Nanobody mutants against salivary protein D7R2

The target is short form salivary protein D7R2, from Cellia: MFKKLLLSVGLVWCLISLGQARKESTVEECEKNIGDSLKDRVCELRQYTPVSSDDMDKHMQCVLEVVGFVDGNGEVKESVLLELLQRVDSGVNHAANMKKCVTEASTSGSDKKANTFYTCFLGTSSLAGFKNAVDYNELLKAGKMQTSDPFDMNRVAALIKEIDDGLC

The starting nanobody, numbered sequentially along its chain, is: QLQLVESGGGLVQAGGSLRLSCTASGSALYMGWFRQGPGKEREFVAYIYGSVGREYYADSVKGRFTISRDNAKNTLYLQMNSLKSEDTAVYYCAARAGYSRPLSKVWGKGTRVTVSS

In silico complex, binder last:
Amino acid sequence: MFKKLLLSVGLVWCLISLGQARKESTVEECEKNIGDSLKDRVCELRQYTPVSSDDMDKHMQCVLEVVGFVDGNGEVKESVLLELLQRVDSGVNHAANMKKCVTEASTSGSDKKANTFYTCFLGTSSLAGFKNAVDYNELLKAGKMQTSDPFDMNRVAALIKEIDDGLC
Amino acid sequence: QLQLVESGGGLVQAGGSLRLSCTASGSALYMGWFRQGPGKEREFVAYIYGSVGREYYADSVKGRFTISRDNAKNTLYLQMNSLKSEDTAVYYCAARAGYSRPLSKVWGKGTRVTVSS
């Protein structure tokens, strides 16, 4: 009974909403469903290479929604992302960078907001923290780390390297 | 200078099958198939990545086409089943040495597939 409550409250990356949930639950599933123009570039994209295209807009909506940083309309979940950034990289003014990039994304259509934010945010001093936050939540969603496991830069890097070495 | 040679194209009736081969002059971890139909731009068909061999398919060919690789022979295959007239194209083998940002593909000369009704 109480475990159901935790699932409904704590699952930022799972929109188990009534008939509106995204079918992908991991970054790997997003990658397997990536648009044709990017199917030969998945390993490049895993290196956080920004791309401007309709297929990349859809892919980044999937990835950022799965890892719990945007909602189904592409709106950044600012308090969720900021809280994690402050834990993984406390020495950067992430709030200022986030305000800049949320504002830039706000002028985009809902289908483009996630990729606009992603591209903008990678260009800020939040770059390293953002990569770590996305990597950590990818590992959580893949079941390679648990929600009880705190962020650890070396462990996250090692597990991501293990995925990338096998995939790439 | 990696070189790619395709073979196995030909005339086949709709609903039929055909197997394409691409032999590379050296090893490549990133190999795939593209095609160009009459009056169309070249489009992605299937790709195989890395040592694990993760496979990707264009939505239009999923469930009908199977990509595979024999690393000992440096040979890529495309098994095409349940062929349709819209699969008529010149099929090109492509390879990359890696996934670095300046992405250069090496292309074969192509092999023609014609699907008759």

All structures and binding changes here are computed predictions, not laboratory measurements.

The starting nanobody has no reliable pose, so its contacts are unknown. Is its Y99G+R101P+L103S mutant a poorer binder?

Prediction: Yes, probably poorer. The mutant has no reliable pose either, so contacts cannot say why.

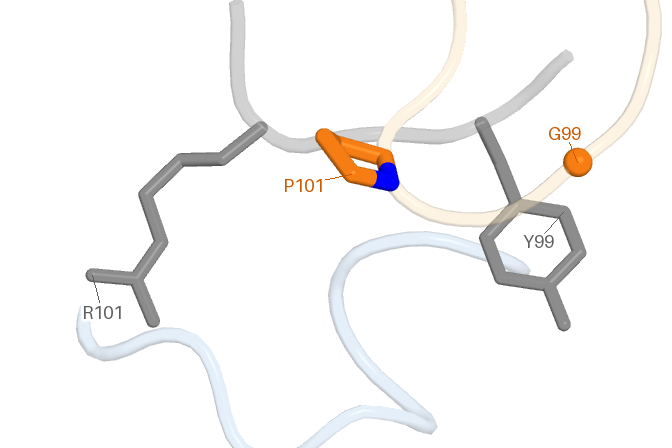
Y99G and R101P, with the old binder laid onto the new pose; old side chains are gray, new ones orange, and target residues, when near enough to draw, blue. The close-ups each come from a single predicted structure, whose polar contacts are dashed; the discussion ignores those that don't recur across predictions.

Again there are no contacts to go on. A colleague thinks Y30F+V52L+Y99T binds more poorly than the start. Do you agree?

Prediction: Yes, it binds more poorly. Its placement remains uncertain, and we keep the start.

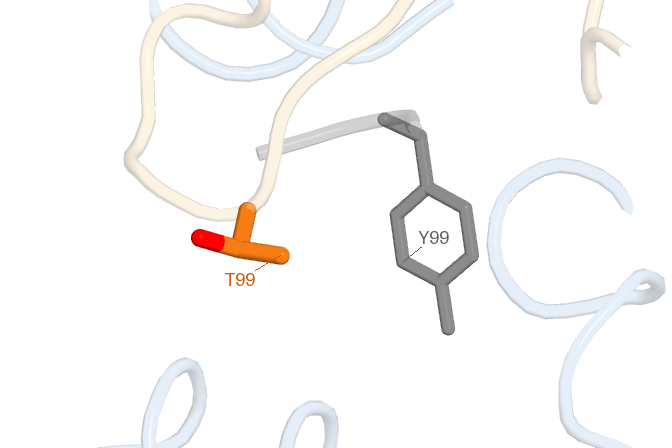
Y99T, with the old binder laid onto the new pose.

Nanobody Y30 has no known partner. Does Y30S weaken or strengthen binding?

Prediction: It strengthens binding greatly, and this becomes the best design so far. A pose emerges, yet S30 makes no stable target contact. Perhaps the bulky ring obstructs docking, which the earlier phenylalanine would not relieve.

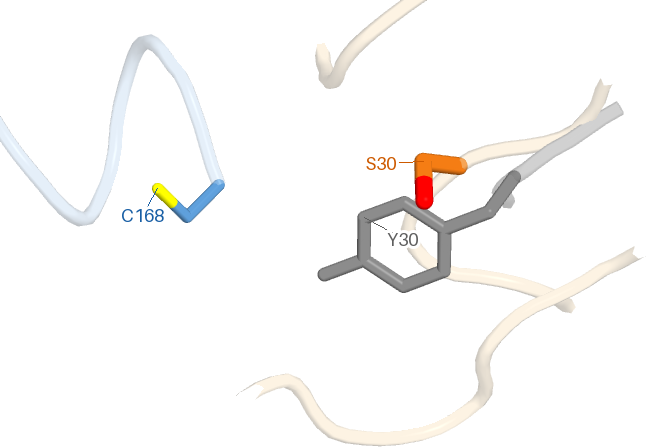
Y30S, with target C168.

Nanobody L29 grazes target C168, while Y49 hydrogen-bonds to the target backbone from K39 to V42. True or false: would L29I+Y49E boost affinity?

Prediction: False; affinity falls sharply. I29 still grazes target C168, but E49 only rests against target C43, and nanobody Y56 loses target E31 and K32. Losing the tyrosine's hydrogen bonds is the likeliest cause.

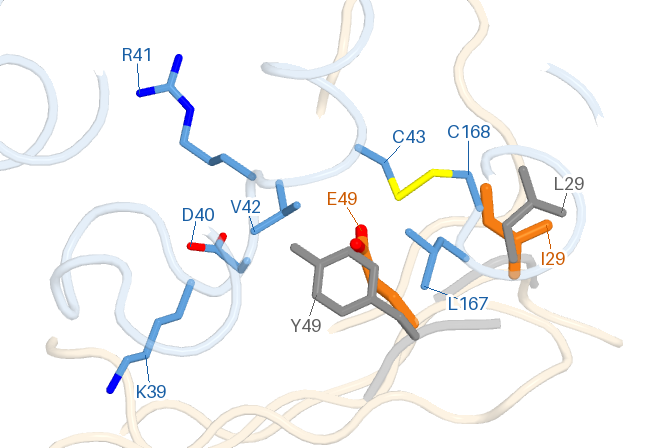
Y49E and L29I, with target K39 to C43, L167 and C168.

Nanobody L103 has no lasting target contact. Would you rate L103D positive, negative or null for affinity?

Prediction: Null, most likely. D103 is also unengaged, which may explain why the charge is tolerated. We keep leucine.

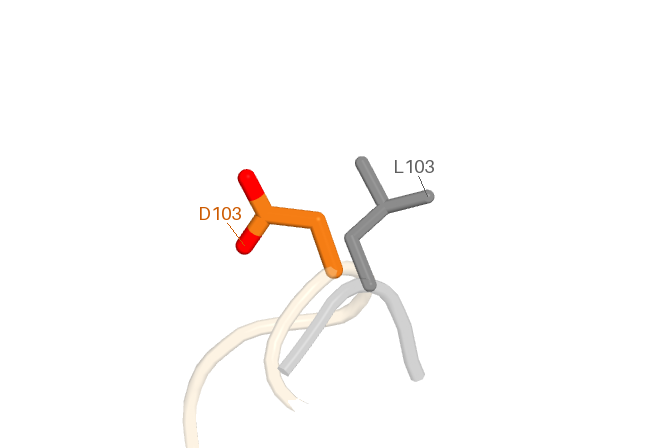
L103D, with no target residue nearby.

Nanobody L29 brushes target C168, Y47 lies against target D40, and G50 shares a backbone hydrogen bond with target L167. Is L29K+Y47S+G50A a poorer binder than the best design so far?

Prediction: Yes, far poorer. S47 gains a bond to the backbone of target K39, but nanobody A50 and V52 lack the backbone bonds to target L167 and G166. That disrupted pairing may contribute, though no mutation is isolated.

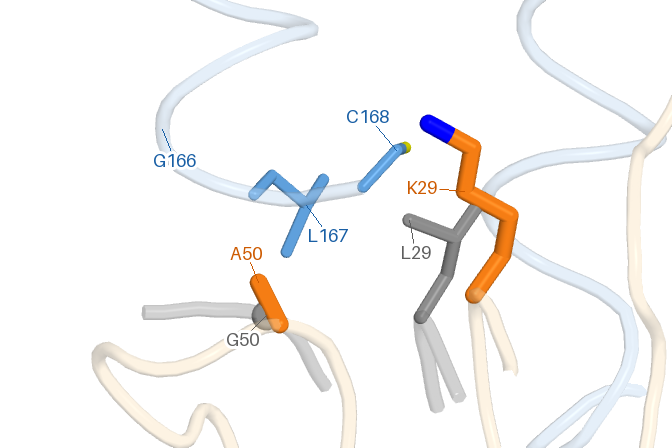
G50A and L29K, with target G166, L167 and C168.

Nanobody Y47 touches target D40, S51 pairs with the backbone of target G166, and P102 has no regular partner. Is my colleague right that Y47T+S51R+P102Q binds more poorly?

Prediction: Yes, binding weakens. R51 adds a bond to the backbone of target D165, but T47 only skims target K39 and D40. The lost packing may outweigh the gain.

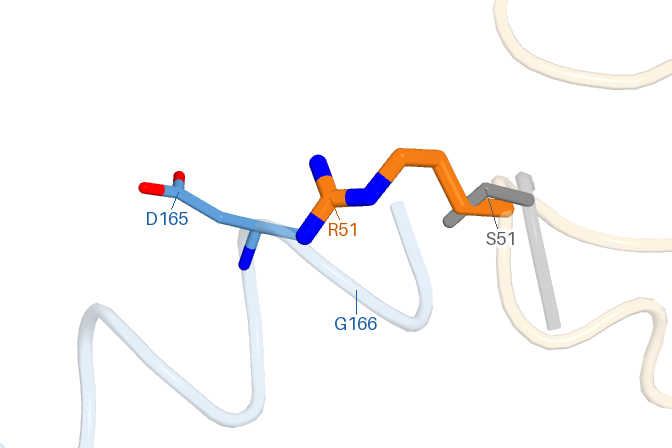
S51R, with target D165 and G166.

Nanobody S51 bonds to target G166, and Y99 touches target C43 and C168. Nanobody Y56 bonds to the backbone of target E31 and nestles among target K32, I34, K39 and V42. Does S51M+Y56R+Y99W weaken or strengthen binding?

Prediction: It weakens binding severely, leaving no reliable pose. Losing the well-embedded Y56 is a plausible cause.

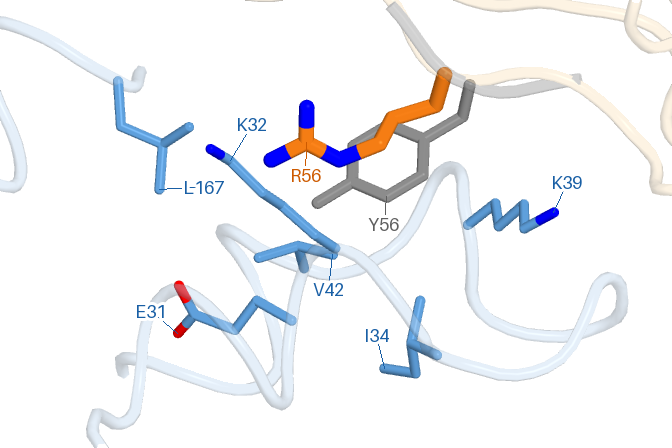
Y56R, with target E31, K32, I34, K39, V42 and L167.

Nanobody R54 and K105 form salt bridges with target E31 and D40, respectively, while P102 is unengaged. True or false: would R54F+P102H+K105N boost affinity?

Prediction: False; affinity drops steeply. The mutant cannot be placed with confidence, perhaps because neutral side chains leave those target acids without their positive partners.

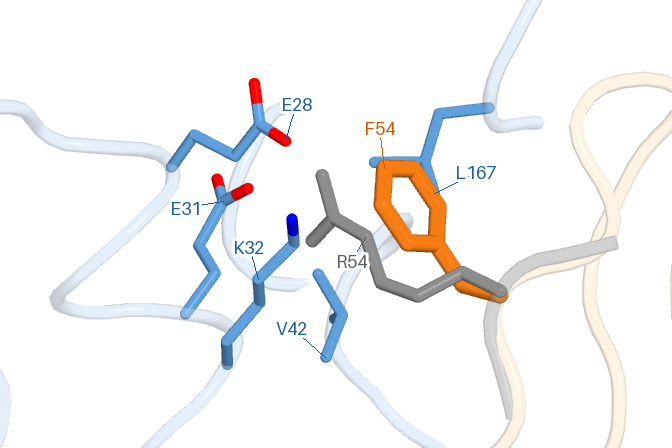
R54F laid onto the earlier design's pose, with target E28, E31, K32, V42 and L167.

Nanobody Y47 rests on target D40, while G98 and L103 make no consistent contact. Is Y47R+G98R+L103D positive, negative or null for affinity?

Prediction: Positive, most likely, and all three mutations carry forward. R47 forms a salt bridge with target D40 and bonds to its backbone, while R98 and D103 stay unengaged. The charge pairing may help, but it is not tested alone.

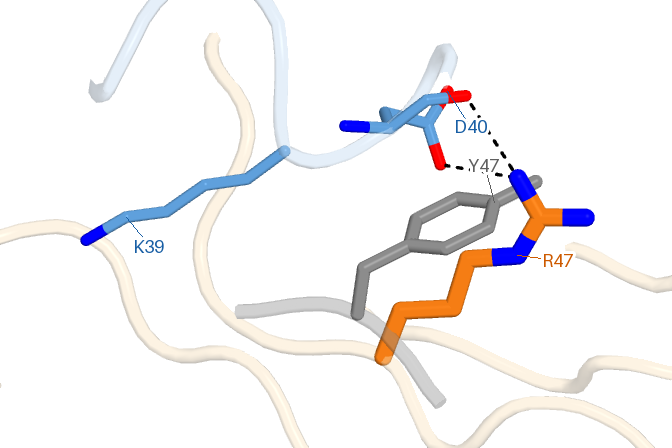
Y47R, with target K39 and D40.

Now nanobody R47 holds target D40, and L29 just reaches target C168. Is L29V+R47Y a poorer binder than the best design so far?

Prediction: No, it is a better binder, and we keep both mutations. V29 settles against target C168, Y47 touches target D40 without the salt bridge, and nanobody P102 meets target E44. Closer packing may explain the gain, and the bridge appears dispensable.

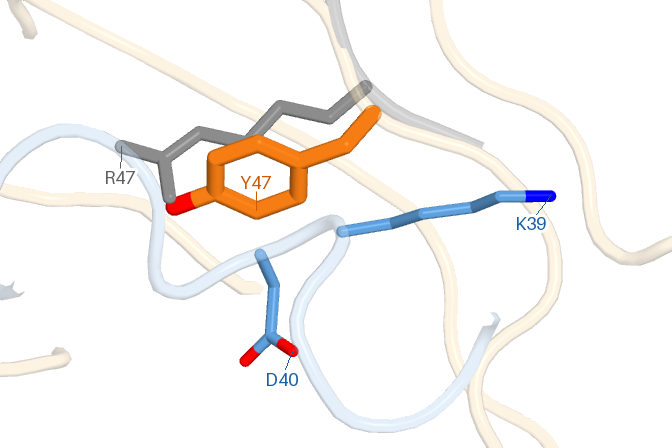
R47Y, with target K39 and D40.

Nanobody V29 touches target C168, S51 bonds to target G166, and R54 pairs with target E31. My colleague expects V29M+S51N+R54S to bind more poorly. What is your opinion?

Prediction: It binds much more poorly. M29 keeps its contact, but S54 has no salt bridge, and nanobody N51 and V52 let go of target G166. Either loss could matter.

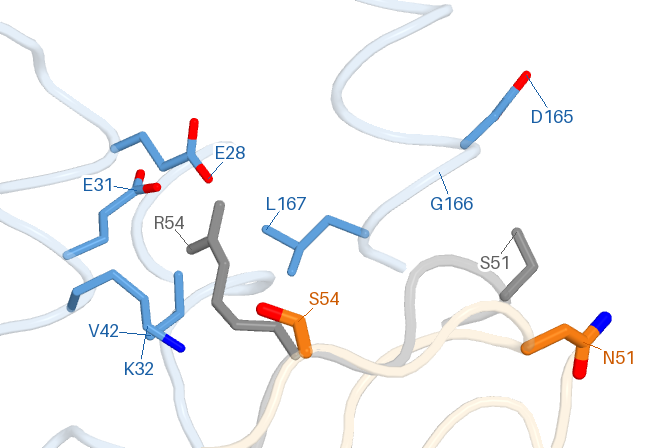
R54S and S51N, with target residues including E31, K32, G166 and L167.

Nanobody S100 has no stable partner, while D103 now lies against target E44, a like charge. Does S100V+D103T weaken or strengthen binding?

Prediction: It weakens binding. Neither new residue engages, nanobody R96 loses its bond to target C168, and P102 leaves target C43 and Q47. A shifted loop may cost more than relieving the repulsion gains.

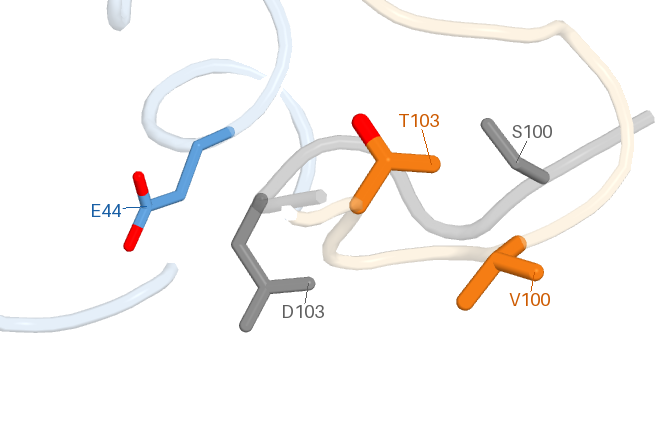
D103T and S100V, with target E44.

Nanobody Y49 bonds to the target backbone from K39 to V42, and Y56 to that of target E31. True or false: would Y49F+Y56R boost affinity?

Prediction: False; affinity falls a long way. F49 touches only target L167, and R56 only target K39. Phenylalanine lacks the hydroxyl and arginine the ring, so both mutations may contribute.

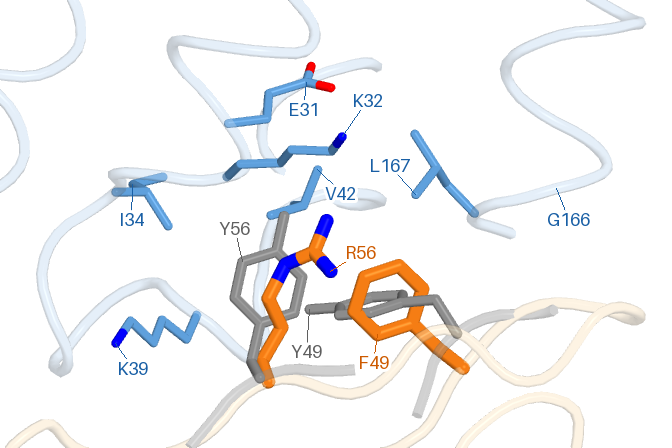
Y49F and Y56R, with target residues including E31, K39, V42 and L167.

Nanobody Y47 leans on target D40. How would you rate Y47H: positive, negative or null?

Prediction: Strongly negative, most likely. H47 still touches target D40, but nanobody R96 loses target C168, and P102 loses target C43 and Q47. The local contact does not explain the drop, so the effect may be indirect.

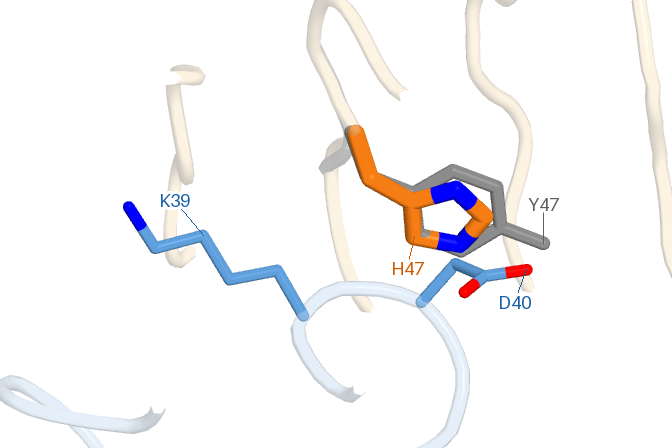
Y47H, with target K39 and D40.

Nanobody R101 makes no persistent target contact. Is the R101P mutant a poorer binder?

Prediction: No, an equivalent binder. P101 also stays clear of the target, and the loop seems to tolerate its rigidity. We keep arginine.

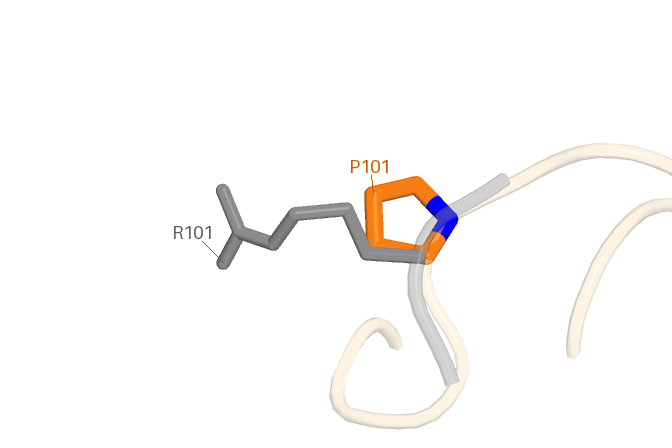
R101P, with no target residue nearby.

Nanobody G50 pairs with the backbone of target L167, while E55 and Y99 currently have no stable contacts. Is it true, as my colleague thinks, that G50L+E55I+Y99G binds more poorly?

Prediction: No, it binds more strongly, and all three mutations stay. None of the new residues holds the target, and nanobody S51 trades its hydrogen bonds to target G166 for packing. These contacts do not explain the gain.

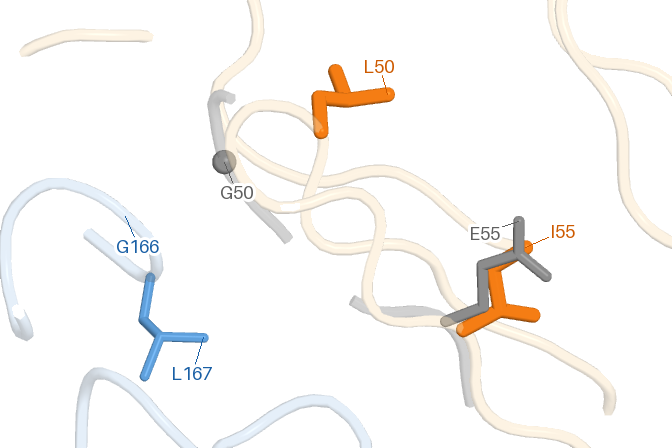
G50L and E55I, with target G166 and L167.

The best design overall carries L29V+Y30S+G50L+E55I+G98R+Y99G+L103D, has a confidently modelled interface, and is predicted to bind far better than the start: QLQLVESGGGLVQAGGSLRLSCTASGSAVSMGWFRQGPGKEREFVAYIYLSVGRIYYADSVKGRFTISRDNAKNTLYLQMNSLKSEDTAVYYCAARARGSRPDSKVWGKGTRVTVSS

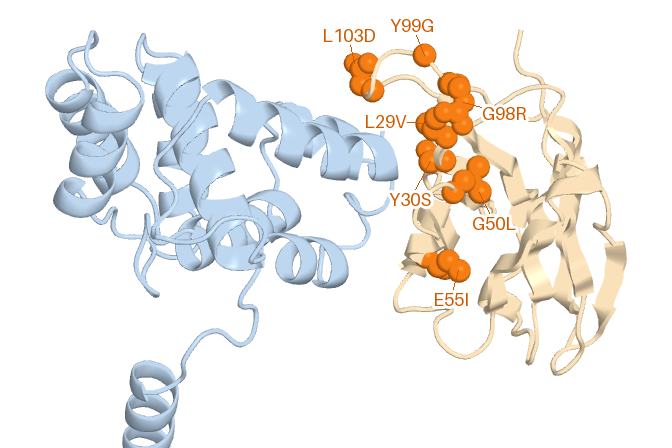
The final complex, with the target pale blue, the nanobody pale orange, and side chains that differ from the start as orange spheres.

What, then, does this target want? The predictions favor tyrosines at nanobody positions 49 and 56, whose hydroxyls can bond to target backbone at K39 to V42 and at E31 while their rings pack nearby. They favor positive side chains at nanobody 54 and 105, facing target E31 and D40. Nanobody V29 and R96 hold target C168, S51 and V52 lie against target G166, and P102 covers target C43, E44 and Q47. These preferences rest on modelled contacts and combined mutations.

Single mutations speak more directly: the predictions favor a small serine over tyrosine at nanobody position 30, and tyrosine over histidine at 47, where arginine also appears workable. They argue against stripping the backbone-binding tyrosines or the charges at 54 and 105, and against assuming that removing a like-charge pair must help.